Side-chain swaps in a minibinder against Pseudomonas putida CbpM

The target is the chaperone modulatory protein CbpM from Pseudomonas putida. Its site is a largely helical, leucine-rich surface bordered by glutamates, which a 67-residue minibinder meets with two helices.

Target sequence: MSSTLIVQLDMRTLCQEADVTAECVIEIVEHGIVEPSGRTPEDWLFDDQAPLVTKRAVKLHQELELEWEGVALALELLQEVQQLRSENNMLKQRLGRFIQM

Starting binder sequence: NEKVRRAKRLKYQLEQTLRPHQRRLEAIIEEGGSEEEEMETRRKVALIQIIVAAAQRRVERLEAEAQ

Folding the sequences together gives this model.
């Protein structure tokens, strides 16, 4: 049997874990912030990252007073920054071996 | 084209969201407030300014593609 953790959350569980309404989750899915499988909200299944992303989206929406389209852009930027930081750290590690010696 | 118009509307919407935060920061600086309140408001302004800049870059990219 596979030991891979496959976590799939339904709408009810996501709402409970992220402390949001189903209507909020529908908005978040409609703007591509999270992408469940399934055709209808009743059938949607979310991965284990969905609660974290949903909480971040709601926090941005509330604290910065951004509409969902702006939240989606903000989250894209955060992902890009994390990607660039990871790449920068890898490059520094390669160059650091030569500079330190 | 329609992608360019949507991108411009998003940028405009973000600029309108930015203004009340900027006014709040100006009021805190002029009238005095806690350092915590000032720092928090500066952080929000800076974050939204970065998002506006990204929206502008999206407009420019889409305009170039429409040529």

Initially, binder helix 2 lies against target L64, L73, A74 and L77 and forms salt bridges with E63 and E76. Helix 1 reaches target L64, loop residues E65 and E67, and E69 and L73 beyond them. However plausible, all structures and binding effects here are computed predictions, not measurements. Each round applies its swaps to the running best binder.

1. K44L replaces a helix 2 lysine resting against target L64. The swap is predicted to strongly disfavor binding and is dropped. No reliable bound arrangement emerges, so the cause is uncertain, but lysine may suit this acidic border by combining a hydrocarbon stem with a positive tip.

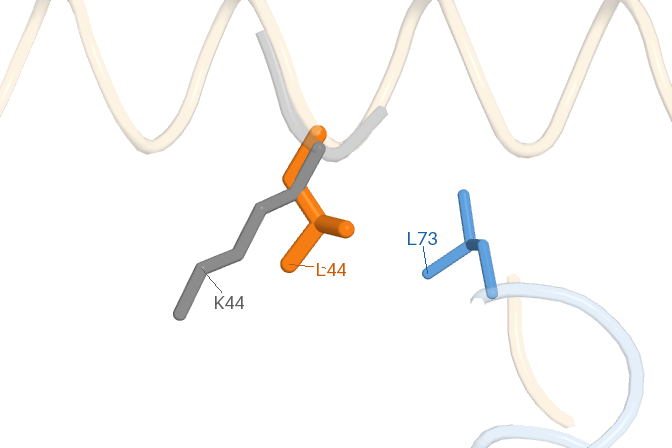
K44L near target L73, with the old binder overlaid on the new pose; the old side chain is gray, the new one orange and target residues blue. These views use one predicted model apiece and draw its polar contacts as dashes; only those that persist from model to model count as bonds in the text.

2. L10Y and H21W in helix 1 accompany A54M in helix 2. Binder L10 touches target E69 and L73, H21 touches E65 and hydrogen-bonds to the L64 backbone, and A54 meets L77. The variant loses predicted affinity and is set aside. W21 and M54 preserve their predecessors' contacts, but binder Y10 and I51 both lose target L73. The added bulk may disturb packing there, though no single swap can be blamed.

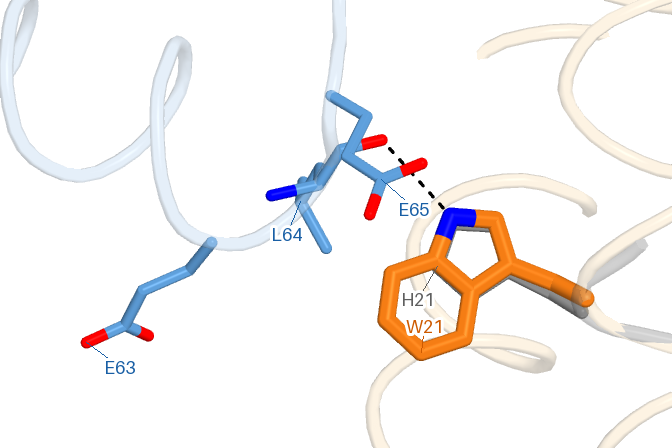
H21W with target E63, L64 and E65.

3. I48R puts a charge in helix 2 where isoleucine contacts target L64. The binder bearing it is modelled to engage the target far less tightly than the running best does. R48 reaches target E67 and the E65 backbone, but the binder shifts, and its H21 and K44 lose their contacts with target L64. The new polar interactions apparently cannot repay that displacement.

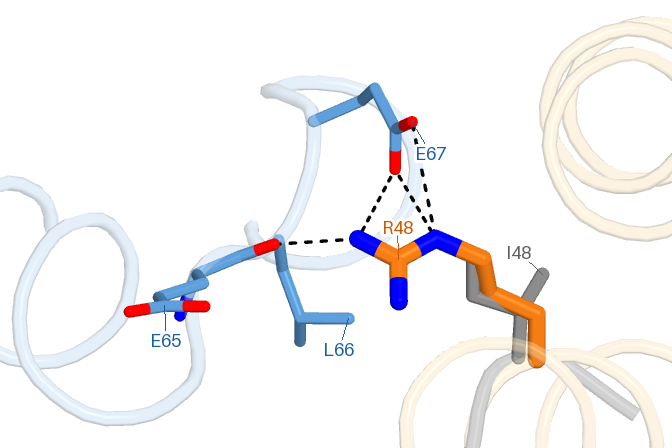
I48R with target E65, L66 and E67, the old binder overlaid on the new pose.

4. L47F enlarges another helix 2 residue lying against target L64. The variant's predicted affinity rises above the running best, and F47 is carried forward. Its ring keeps target L64 and also reaches L78, while binder H21 settles against L64. Phenylalanine probably spans this hydrophobic patch more fully than leucine can.

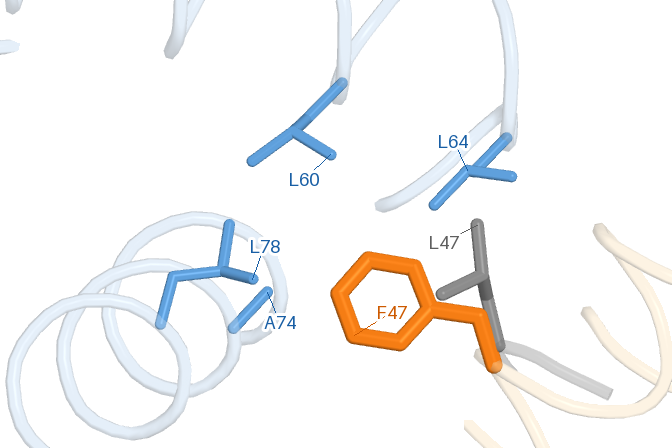
L47F with target L60, L64, A74 and L78.

5. I48V trims a carbon from the isoleucine touching target L64. Predicted affinity is greatly diminished versus the running best, so I48 stays. Valine still meets L64, and binder Q13 gains hydrogen bonds to target E69 and the G70 backbone, but binder F47 loses target L78 and binder I51 loses target L73. Isoleucine's shape may help seat its neighbors.

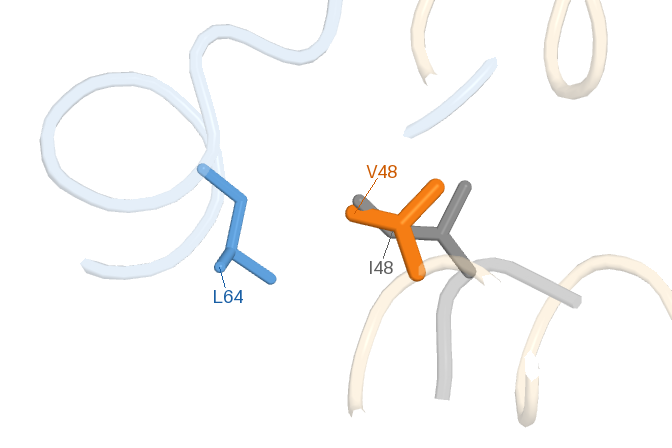
I48V with target L64.

6. L10N places a small amide in helix 1, where leucine now leans on target E69. The swap is computed to weigh heavily against binding and is discarded. The complex cannot be modelled with confidence; asparagine's low helix propensity is one possible contributor.

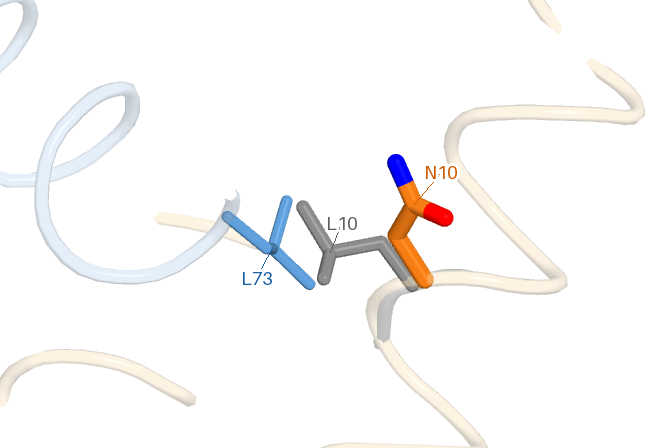
L10N near target L73, the old binder overlaid on the new pose.

7. L10H exchanges the same leucine beside target E69 for a polar ring. The variant is predicted to lose much of its affinity, and L10 remains. Again there is no dependable structure to interpret, although histidine may fit this space poorly.

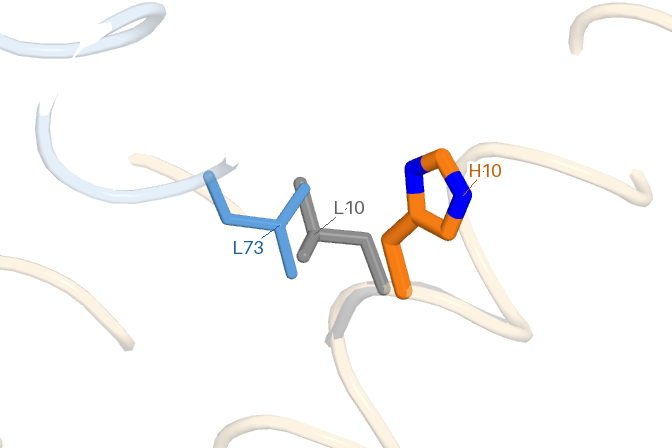
L10H near target L73, the old binder overlaid on the new pose.

8. P20K replaces a helix 1 proline that has no lasting target contact. The binder bearing it is expected to engage the target more tightly than the running best does, and takes its place. K20 forms a salt bridge with E65 in the target's loop. Both charge pairing and a more regular helix could contribute, since proline lacks the backbone hydrogen that helices use for bonding.

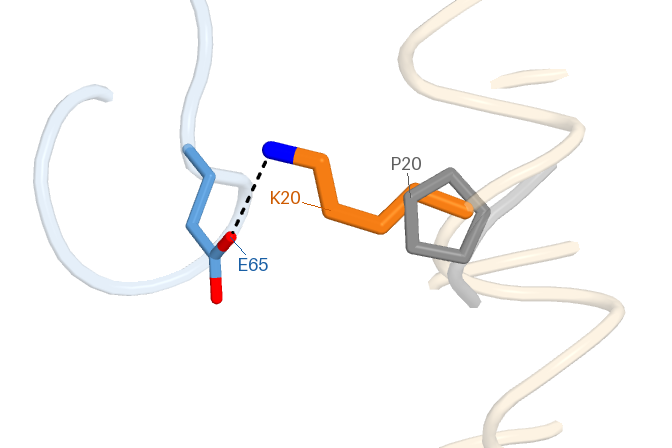
P20K with target E65.

9. I51D alters the helix 2 residue nestled against target L73, A74 and L77. Computed affinity sinks far below the running best, and the swap is rejected. No trustworthy pose results. Burying a carboxylate among these nonpolar residues would probably strip away its water without supplying a partner.

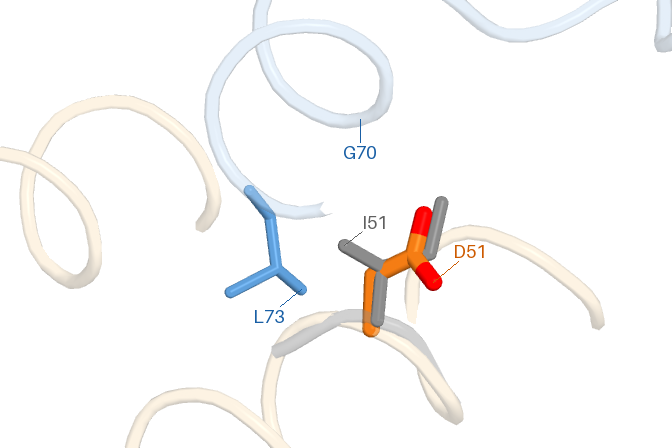
I51D near target G70 and L73, the old binder overlaid on the new pose.

10. H21F changes the helix 1 histidine that touches target L64 and hydrogen-bonds to its backbone. Predicted affinity is retained, and the running best stands. F21 gives up the hydrogen bond but lies against target L64 and E65, suggesting a roughly even trade.

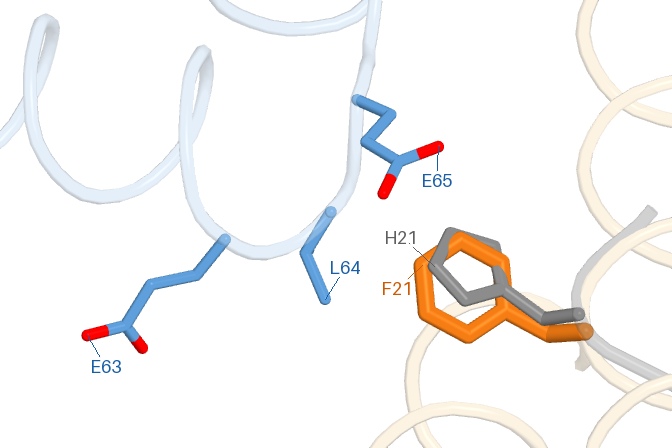
H21F with target E63, L64 and E65.

11. T17Y in helix 1 joins F47I and R57L in helix 2. Binder T17 touches target L66, F47 spans L64 and L78, and R57 has no regular partner. Together the swaps are predicted to disfavor binding severely, and none is kept. The binder's placement becomes uncertain. Crowding at position 17 and loss of the ring at 47 are both plausible causes, but they cannot be separated.

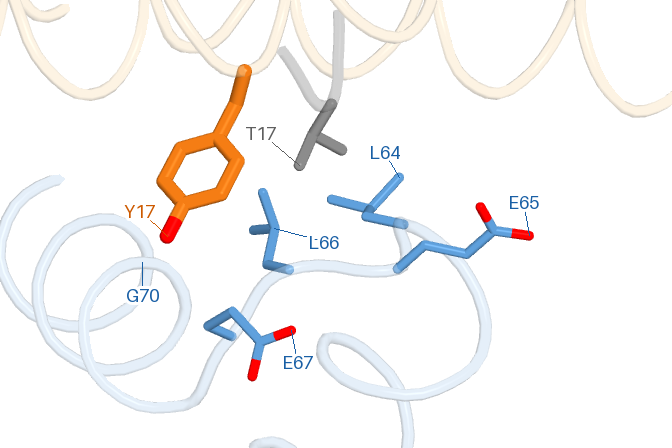
T17Y with target L64, E65, L66, E67 and G70.

12. A55W puts a large ring in helix 2 where alanine only grazes target L73. The variant suffers a large loss of modelled affinity and is dropped. W55 does contact L73, and binder F47 gains target A74, but binder T17 and A54 lose target L66 and L73, respectively. Tryptophan may wedge apart surfaces that already sit close.

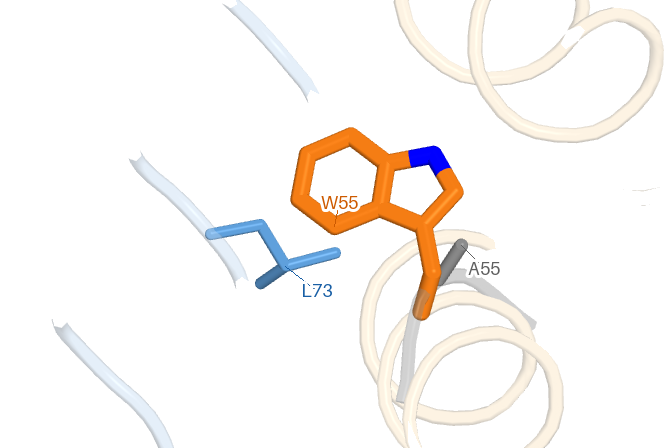
A55W with target L73.

13. Q13N in helix 1 comes with I50L and I51L in helix 2. Binder Q13 currently has no persistent contact, I50 brushes target L77, and I51 meets L73, A74 and L77. This binder is predicted to engage the target slightly more tightly and becomes the running best. N13 touches and hydrogen-bonds to target E67, L50 has no stable partner, and L51 covers target L66, L73 and A74. Binder F47 gains target A74, while binder T17 and I48 lose their packing. The small benefit may come from the hydrogen bond or the repacking; no swap is isolated.

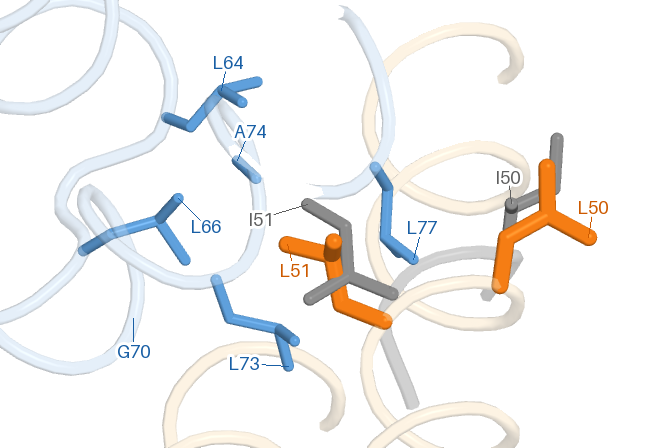
I51L and I50L with target L64, L66, G70, L73, A74 and L77.

14. L62A shortens a residue near the end of helix 2 that makes no sustained target contact. Predicted affinity stays about level with the running best, which is unchanged. A62 also stays clear of the target, which probably explains the tolerance, although binder F47 slips off target L78.

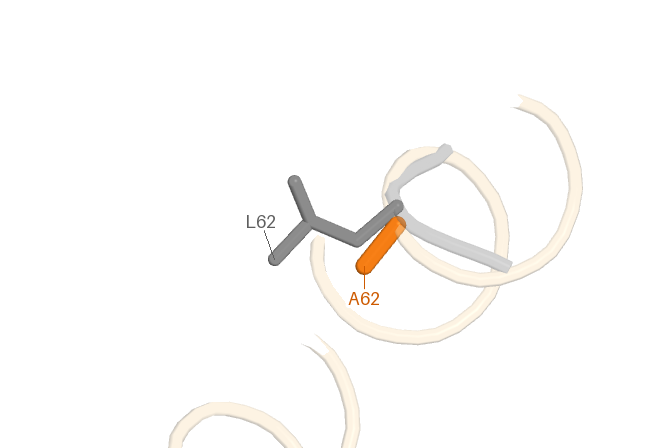
L62A, with no target residue near enough to draw.

15. Y12R, N13R and E26A all lie in helix 1, and of the old residues only N13 consistently contacts the target, at E67. Computed affinity is essentially retained, and the swaps are not adopted. R13 forms a salt bridge with E67, while R12 and A26 remain unengaged. Binder I48 regains target L64 as binder L51 loses target L73, so the exchanges may cancel.

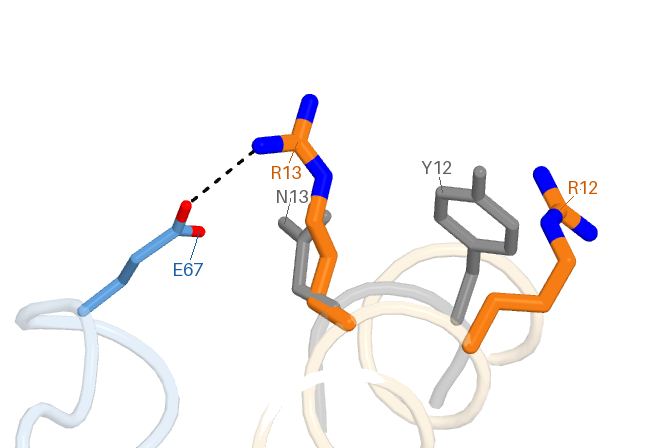
N13R and Y12R with target E67.

16. H21F is tried on the updated running best, where histidine still touches target L64 and bonds to its backbone. The predicted influence on binding is neutral, and H21 stays. F21 again contacts target L64 and E65. Binder R6, T17 and I48 gain packing, while binder K44 loses a hydrogen bond to the target E63 backbone. Packing seems once more to offset lost hydrogen bonding.

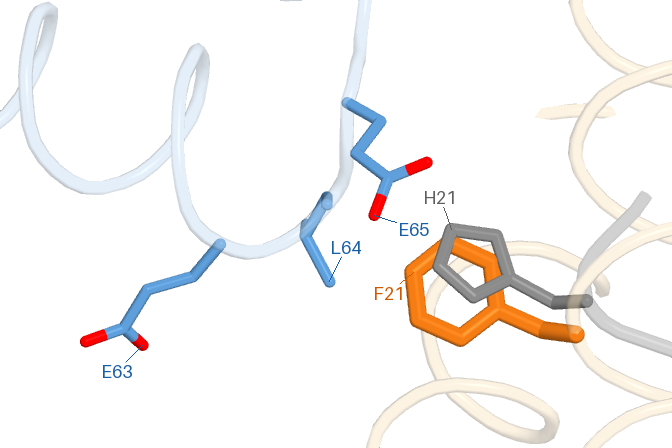
H21F beside target E63, L64 and E65.

17. L10T replaces the helix 1 leucine, which now touches target E69 and L73. The variant keeps its predicted affinity without displacing the running best. T10 contacts and hydrogen-bonds to target E69, and binder L14 meets target G70, perhaps compensating for reduced packing on target L64, L73 and L78. Polarity alone therefore seems not to explain rounds 6 and 7, though the surrounding binder has also changed since then.

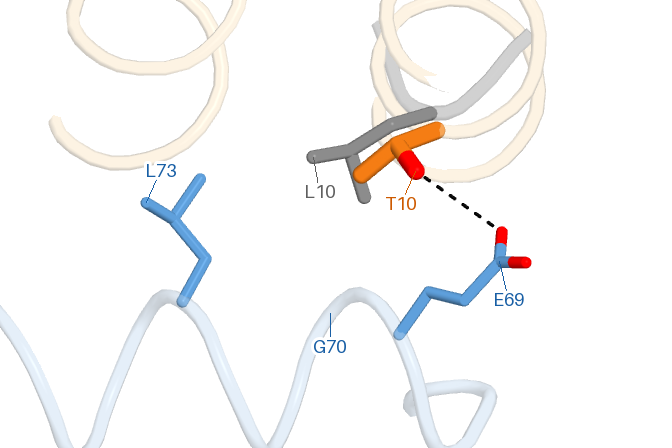
L10T with target E69, G70 and L73.

18. N13R alone replaces the helix 1 asparagine that hydrogen-bonds to target E67. The binder bearing it is modelled to engage the target about as tightly as the running best does, so N13 remains. Arginine forms a salt bridge with the same glutamate, which appears to accept either kind of partner.

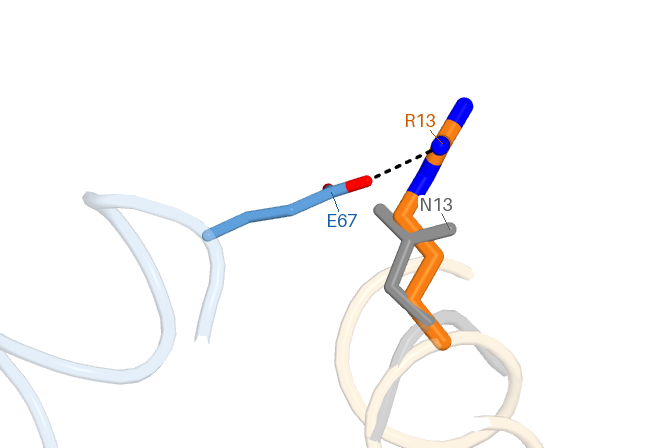
N13R with target E67.

The best design overall is that of round 13. It carries Q13N, P20K, L47F, I50L and I51L, has a confidently modelled interface, and is predicted to bind far better than the start.

Final binder sequence: NEKVRRAKRLKYNLEQTLRKHQRRLEAIIEEGGSEEEEMETRRKVAFIQLLVAAAQRRVERLEAEAQ

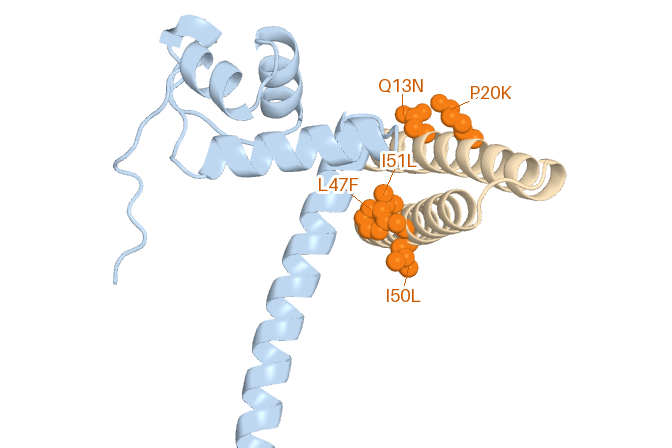
The final complex, with the target pale blue, the binder pale orange and side chains that differ from the start as orange spheres.

The predictions favor a closely fitted hydrophobic face on binder helix 2: phenylalanine at 47 across target L64, A74 and L78, leucine or isoleucine at 51 against L73 and A74, and isoleucine at 48. Alanine suits position 55 and serves at 54, where a larger residue is tested only in combination.

Around that face, they favor partners for the target's glutamates. Binder K20 and R24 pair with target E65, binder R58 with E76, and asparagine or arginine at 13 with E67, while binder K44 meets L64 and the E63 backbone. Binder position 21 accepts histidine or phenylalanine, and position 10 leucine or, in the final background, threonine. The predictions argue against proline at 20, asparagine or histidine at 10, leucine at 44, arginine or valine at 48, aspartate at 51 and tryptophan at 55. A new contact appears to be worth little when it unseats the packing around it.